Side-chain recognition between a helical minibinder and a YfiR family protein

The target, a YfiR family protein from Nitrosomonas: MPLAKLYLLLFWVILSYSPHARAGELDEYTLKTAFLYNFAVYTTWPDTDASTFNLCIYGNDPFGKNLDLLMQKKRIGDRTITIHRTNNIDRLDSCQLVFISRSSIDNLKDVIYTLQDKPALIVADSPGAIQQGIALNMEVKDERITFEANLIVVRKAGLNLSSQLLRFATSVLQ

The starting minibinder: MKLAKKTIKKLKKKYKDPKDLKEIEKVAKIFEDVEKNIKEKKKTPQEALLDALDKILDFKDGGLSFEDFWELYKFIKKLAK

Predicted starting complex, target first:
């Protein structure tokens, strides 16, 4: 095979590999990132001297880099938002907001036990999770992101949700 | 700007509190910039969504509305057709 034909094949492969084309699609998790931020803004945590607000993704991360980009200069009160991604349930101990991905929702009971008596807001987007002890559960319905709230869970965690947030919930378990 | 004006008119019908109307003016500028940037191909739909959400999230004192996120998402989806 002449070297010129090999260079043309390699050039064609390189041109076919365009990384920016994948970023052009709208991503519902970019919008769900905005929901996570507002869940945190409209929740009241107990007073603390901590300088960080730990936003933790438990399981496979569906948000990707857009979570980091949207959060990087934002704060919850005086606390800097830090993003933590883990499959290790013991690392959730220091989290203020825990998003449980669909890949790990079957571990919910263990997460609740690990976080009992801690002021952690447990969030998911798994069908039916609100009845299983999730504080806020996002749903996609008719191309809308909505959410359900469980005030029993929120109050048990020592947290409070603003009525400004709750007026947008499709259901409130209390 | 035609699509943005239509969307802003819809939002104004939903929000009648004077505080909300001030926030809608800020949102209107964001939607107009989104439409311009997408139509002029300065930003992809995903880049425009990220930029607009970043600006909306800076409304600390009650500028937040989940309706704004929805209208923004639908608006960009329609522009991307």
């Amino acid at each position: 095979m002449p070297l010129a034909k090999l260079y043309l094949l390699l050039f064609w492969v390189i041109l076919s590999y365009s990384p920016h084309a994948r970023a052009g699609e709208l991503d519902e998790y970019t919008l769900k990132t905005a929901f996570l931020y507002n869940f945190a803004v409209y929740t009241t945590w107990p007073d603390t001297d901590a300088s960080t607000f730990n936003l933790c993704i438990y399981g496979n991360d569906p948000f990707g880099k857009n979570l980091d980009l949207l959060m990087q200069k934002k704060r919850i009160g005086d606390r800097t938002i830090t993003i933590h991604r883990t499959n290790n349930i013991d690392r959730l101990d220091s989290c203020q907001l825990v998003f449980i991905s669909r890949s790990s929702i079957d571990n919910l009971k263990d997460v609740i036990y690990t976080l009992q008596d801690k002021p952690a807001l447990i969030v998911a987007d798994s069908p039916g999770a609100i009845q299983q002890g999730i504080a806020l559960n996002m749903e996609v319905k008719d191309e809308r992101i909505t959410f359900e709230a469980n005030l029993i869970v929120v109050r048990k965690a020592g947290l409070n949700l603003s009525s400004q947030l709750l007026r947008f919930a499709t259901s409130v378990l209390q | 700007m035609k699509l943005a004006k239509k969307t802003i008119k819809k939002l104004k019908k939903k929000y009648k509190d004077p505080k909300d109307l001030k926030e809608i003016e800020k949102v209107a500028k964001i939607f107009e910039d989104v439409e311009k940037n997408i139509k002029e191909k300065k930003k992809t739909p995903q880049e425009a969504l990220l930029d607009a959400l970043d600006k909306i999230l800076d409304f600390k004192d009650g500028g937040l509305s989940f309706e704004d996120f929805w209208e923004l998402y639908k608006f960009i989806k329609k522009l991307a057709k």

The site was largely helical. The binder's third helix lay across target Leu26, Thr30, Leu31, Ala34 and Leu70, with Asp54 and Asp58 paired to target Lys74. Its fourth helix set Phe66 among target Phe35, Phe39, Phe147, Leu165 and Phe168. All structures and outcomes here were computed, and none was measured. Each mutant was compared with its parent, the best design up to then.

The first mutant had asparagine in place of Asp17, methionine in place of Lys43, glycine in place of Asp54 and asparagine in place of Leu57. Predicted binding was weaker. Gly54 gave up the salt bridge to target Lys74, and Asn57 traded packing on target Ala34 and Lys74 for a hydrogen bond to Asn38, probably too little compensation. The other two positions made no lasting contact.

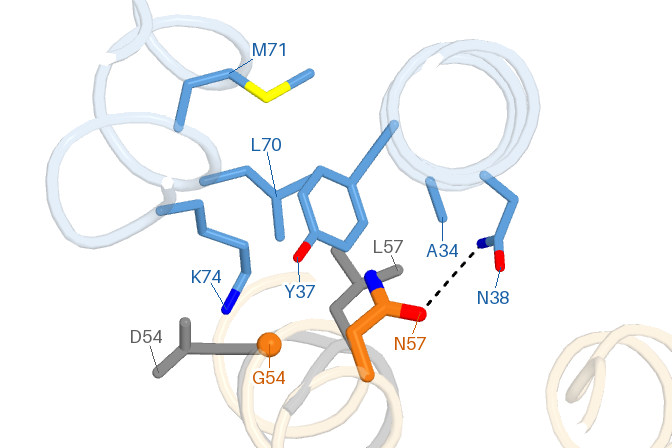
Asn57 and Gly54 near target Ala34, Tyr37, Asn38 and Lys74, with old side chains gray, new ones orange and target residues blue. Each close-up shows one of several predicted models, with close polar atoms joined by dashes; the text goes by what most predictions agree on, which may be fewer bonds.

Isoleucine in place of both Asp54 and Leu64, with methionine in place of both Phe69 and Ala80, was expected to enhance affinity. Ile54 exchanged its salt bridge for packing on target Leu70, and Met80 reached target Leu26. Met69 kept the phenylalanine's contacts with target Leu31, Ala34 and Phe35, while the backbone of Ile64 hydrogen-bonded to target Asn38. Wider nonpolar coverage may have outweighed the lost charge pairing. This mutant became the parent.

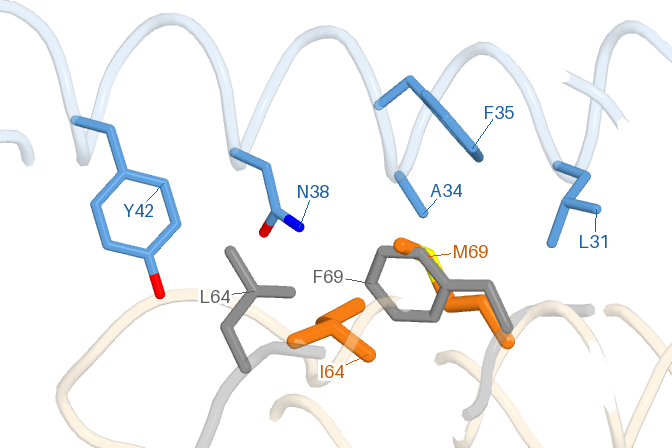
Met69 and Ile64 with target Leu31, Ala34, Phe35 and Asn38.

With glutamate in place of Gln46, phenylalanine in place of Leu50 and tryptophan in place of Met69, predicted binding was far weaker. No reliable bound structure emerged. In the parent, all three residues had touched the target helix running from Thr30 to Phe35, so two larger rings may have crowded it.

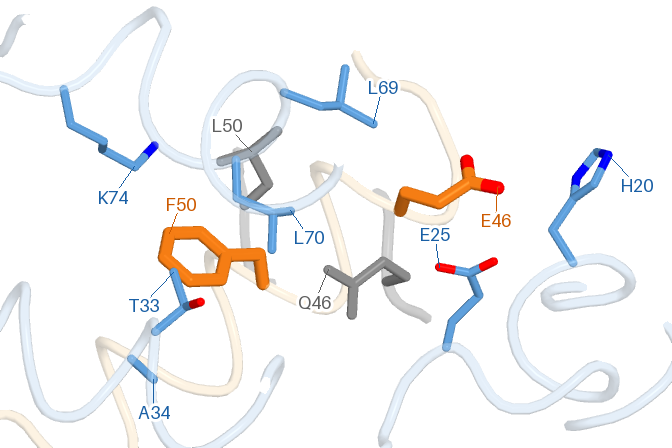
Phe50 and Glu46 with target Glu25, Thr33, Leu69 and Leu70.

The next mutant carried glutamate in place of Leu49, tyrosine in place of Leu50 and leucine in place of Ile54. It was expected to reduce affinity greatly, and its placement was uncertain. Leu49 had covered target Leu26 and Thr30, where a carboxylate would plausibly be costly to bury, and position 50 had again received a bulky ring.

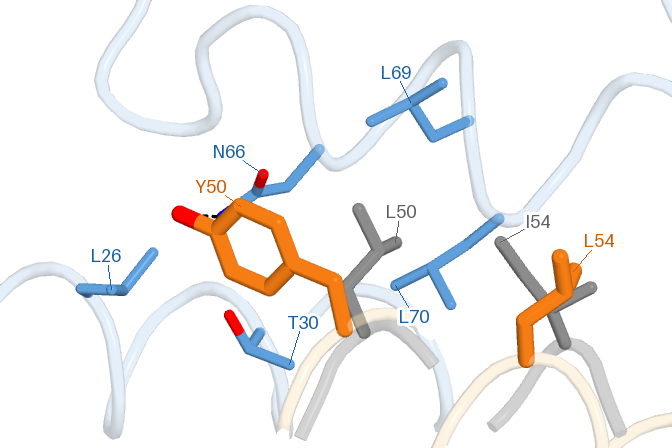
Tyr50 and Leu54 with target Thr30, Asn66, Leu69 and Leu70.

Aspartate in place of Pro45, tyrosine in place of Gln46, lysine in place of Leu49 and tyrosine in place of Met69 made predicted binding much weaker. Without a dependable complex, the cause could only be guessed. The mutations put charges beside target Leu26 and removed the amide that had hydrogen-bonded to target Asp27 and Thr30.

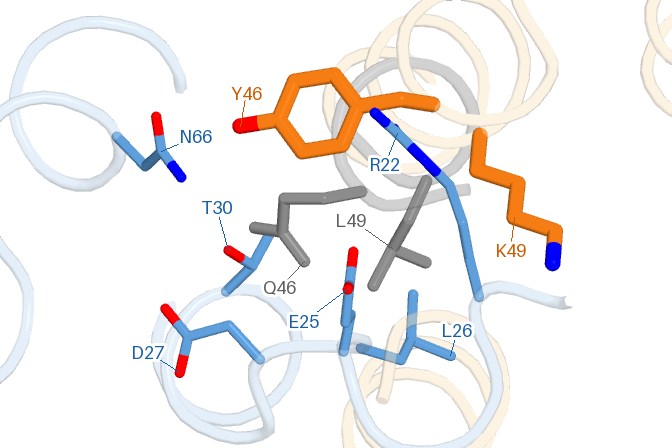
Tyr46 and Lys49, laid onto the parent's pose, near target Leu26, Asp27 and Thr30.

Lysine in place of Leu49, methionine in place of Leu53 and glycine in place of Ile54 were together expected to reduce affinity sharply. The binder again found no convincing position. Besides charging position 49, this set removed a side chain that had covered target Leu70, and glycine may have loosened the helix.

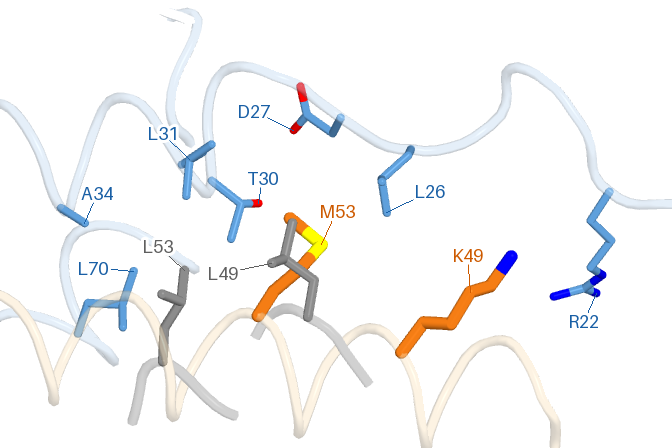
Met53 and Lys49, superposed on the parent's pose, near target Leu26, Thr30 and Leu31.

For phenylalanine in place of Tyr15, asparagine in place of Gln46 and valine in place of Ser65, predicted binding was stronger. The shorter Asn46 lost the hydrogen bond to target Thr30 but bonded to the backbone of both Glu25 and Asp27 and rested on Leu26, suggesting a closer fit to that loop. Val65 grazed target Asn38 and Tyr42, and Phe15 stayed clear of the interface. All three were carried forward.

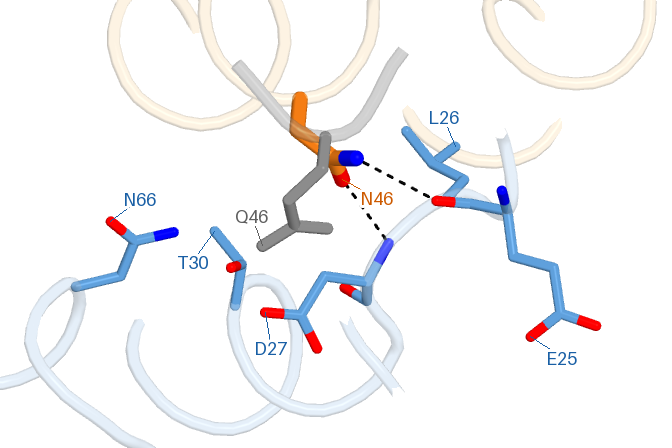
Asn46 beside target Glu25, Leu26, Asp27 and Thr30.

Proline in place of Leu53, with valine in place of Ile64, gave far weaker predicted binding. The binder shifted, and position 53 lost its hold on target Thr30, Leu31 and Ala34. Proline lacks the backbone NH that a helix needs and was the likelier cause, since position 64 only brushed the target with either residue.

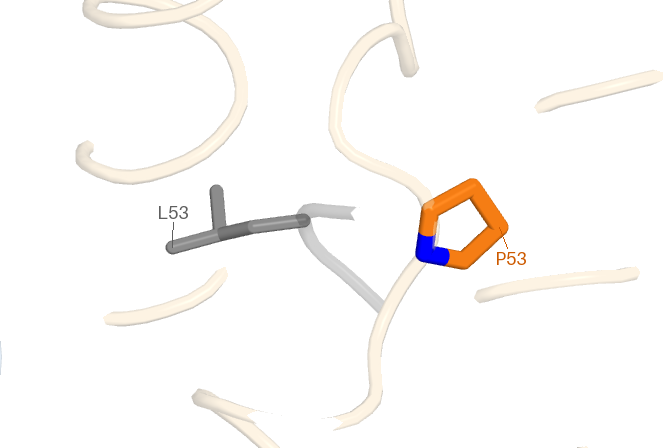
Pro53, with the old binder laid onto the new pose and no target residue near enough to draw.

Valine in place of Leu57 and aspartate in place of Gly62 left predicted binding about the same, and the parent was retained. Val57 lost target Leu70 but kept Ala34, Tyr37 and Lys74 and added Asn38, while Asp62 made a backbone hydrogen bond to target Arg167. Position 57 evidently could accept a smaller, branched residue.

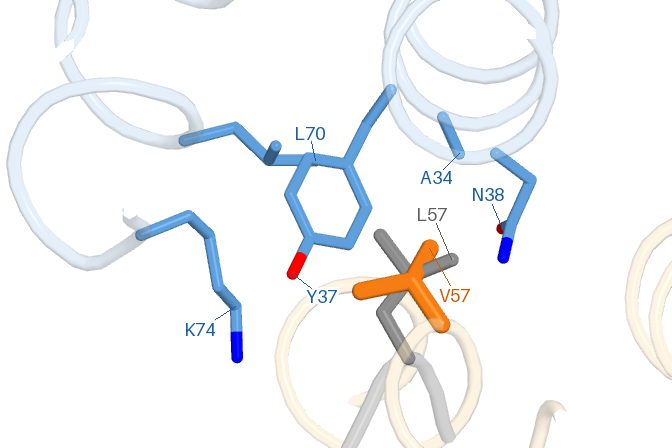
Val57 among target Ala34, Tyr37, Asn38 and Lys74.

Two reversions, aspartate in place of Ile54 and phenylalanine in place of Met69, were expected to reduce affinity. Asp54 regained its salt bridge to target Lys74 but stopped packing on Leu70 and Lys73. Phe69 touched target Leu31 and Ala34 as well as Phe35, yet binder Tyr73 lost its hydrogen bond to the target Leu26 backbone. The result supported the Ile54 and Met69 pair without separating their contributions.

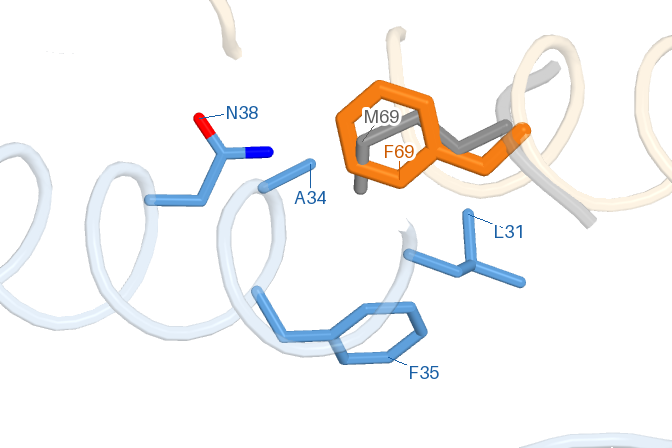
Phe69 against target Leu31, Ala34, Phe35 and Asn38.

When the binder had histidine in place of Asn46 and isoleucine in place of Leu53, predicted binding was much weaker. His46 kept the hydrogen bond to target Glu25 but not the one to Asp27. Ile53 touched only target Thr30, losing Leu31 and Ala34, perhaps because a side chain branched next to the backbone could not reach as leucine had.

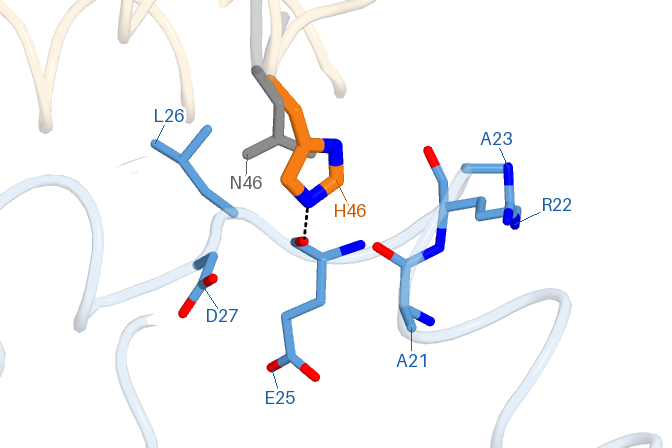
His46 near target Glu25, Leu26 and Asp27.

Another mutant combined methionine in place of both Leu53 and Tyr73, glutamate in place of Asp58 and phenylalanine in place of Gly62. Expected affinity was essentially unchanged, so the parent stood. Met53 preserved the leucine's contacts, and Glu58 the salt bridge to target Lys74. Phe62 spread over target Tyr42, Phe147, Leu165 and Phe168, but Met73 let go of target Leu26 and Glu28. Gain and loss may have cancelled.

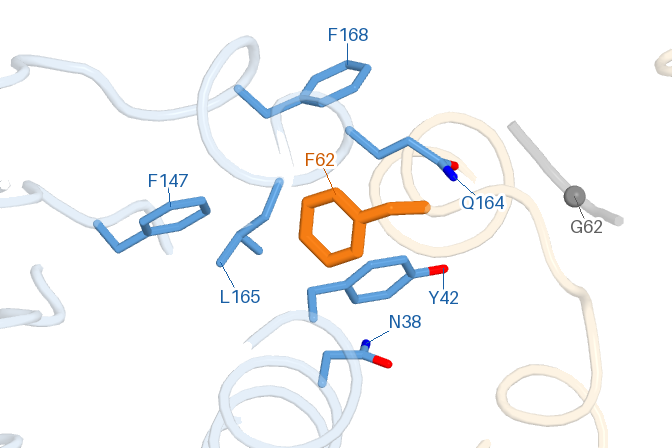
Phe62 among target Tyr42, Phe147, Leu165 and Phe168, with the old binder laid onto the new pose.

Threonine in place of Leu57 and arginine in place of the binder's own Lys74 were expected to enhance affinity, and this mutant became the parent. Thr57 lost target Leu70 but still packed on Ala34 and Tyr37, and it hydrogen-bonded to target Lys74. Its methyl and hydroxyl groups seemed to suit this partly polar surface. Position 74 made no persistent contact before or after, although elsewhere binder Asp20 gained a salt bridge to target Arg167.

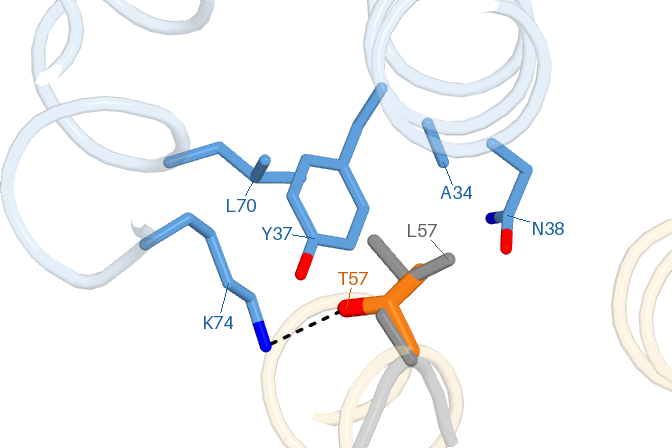
Thr57 with target Ala34, Tyr37 and Lys74.

Predicted binding was far weaker with isoleucine in place of Leu49, arginine in place of Leu50 and alanine in place of Phe66. Of the target's aromatic pocket, Ala66 reached only Phe168, probably leaving a cavity. Arg50 hydrogen-bonded to target Asn66 but abandoned Thr30 and Leu70, and Ile49 moved from target Leu26 to Leu31. Any of these could have contributed.

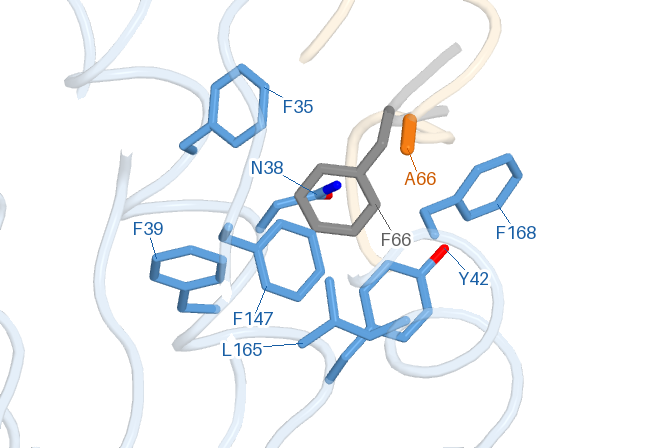
Ala66 facing target Phe35, Phe39, Phe147, Leu165 and Phe168.

Lysine in place of both Asp61 and Trp70, with glutamate in place of Arg74, was expected to reduce affinity greatly. Trp70 had packed on target Arg144, whereas Lys70 only skimmed target Ile145 and may have been repelled by the arginine. Glu74 formed a salt bridge to that arginine, apparently a poor substitute for the ring. Lys61 made no regular contact, and binder Asp20 lost its pairing with target Arg167.

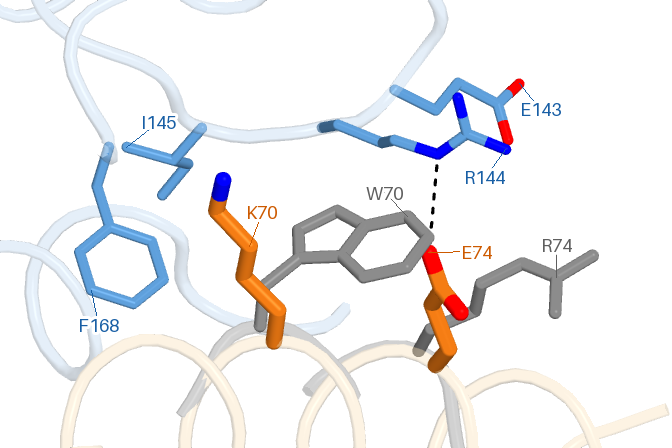
Lys70 and Glu74 near target Glu143, Arg144 and Ile145.

The best design overall was the parent that had acquired Thr57 and Arg74: MKLAKKTIKKLKKKFKDPKDLKEIEKVAKIFEDVEKNIKEKKKTPNEALLDALIKITDFKDGGIVFEDMWELYRFIKKLMK

It also carried Phe15, Asn46, Ile54, Ile64, Val65, Met69 and Met80. Its interface was modelled with confidence, and its predicted binding was far stronger than that of the starting design.

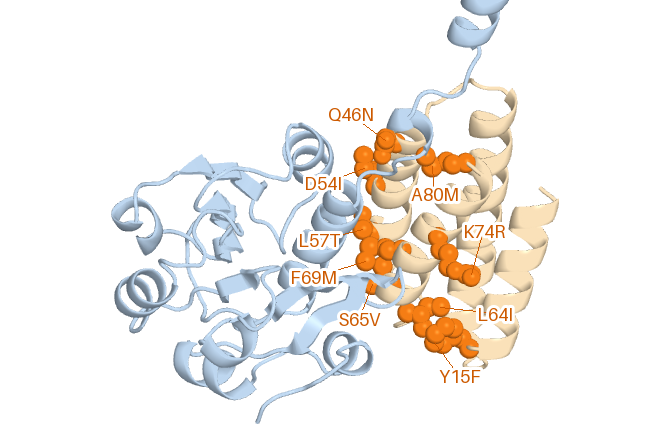
The final complex, with the target pale blue, the binder pale orange and side chains that differ from the start as orange spheres.

Although no mutation was tested alone, the predictions favored a continuous nonpolar face. Binder Leu49, Leu50, Leu53 (or methionine) and Ile54 covered the target from Leu26 to Leu70. Binder Phe66 filled the aromatic pocket, flexible Met69 lay on target Ala34 and Phe35, and Trp70 rested on target Arg144. Binder Tyr73 and Met80 helped enclose target Leu26. At the margins, the predictions favored short polar groups: Asn46 for the backbone of the target's loop, and Thr57 with an acid at 58 for target Lys74.

They disfavored mutants with charge at binder positions 49 or 50, rings at 46, 50 or 69, proline or isoleucine at 53, glycine at 54, or loss of the aromatic residues at 66 and 70. Mutants that gained a salt bridge while surrendering nonpolar packing were consistently predicted to bind more weakly.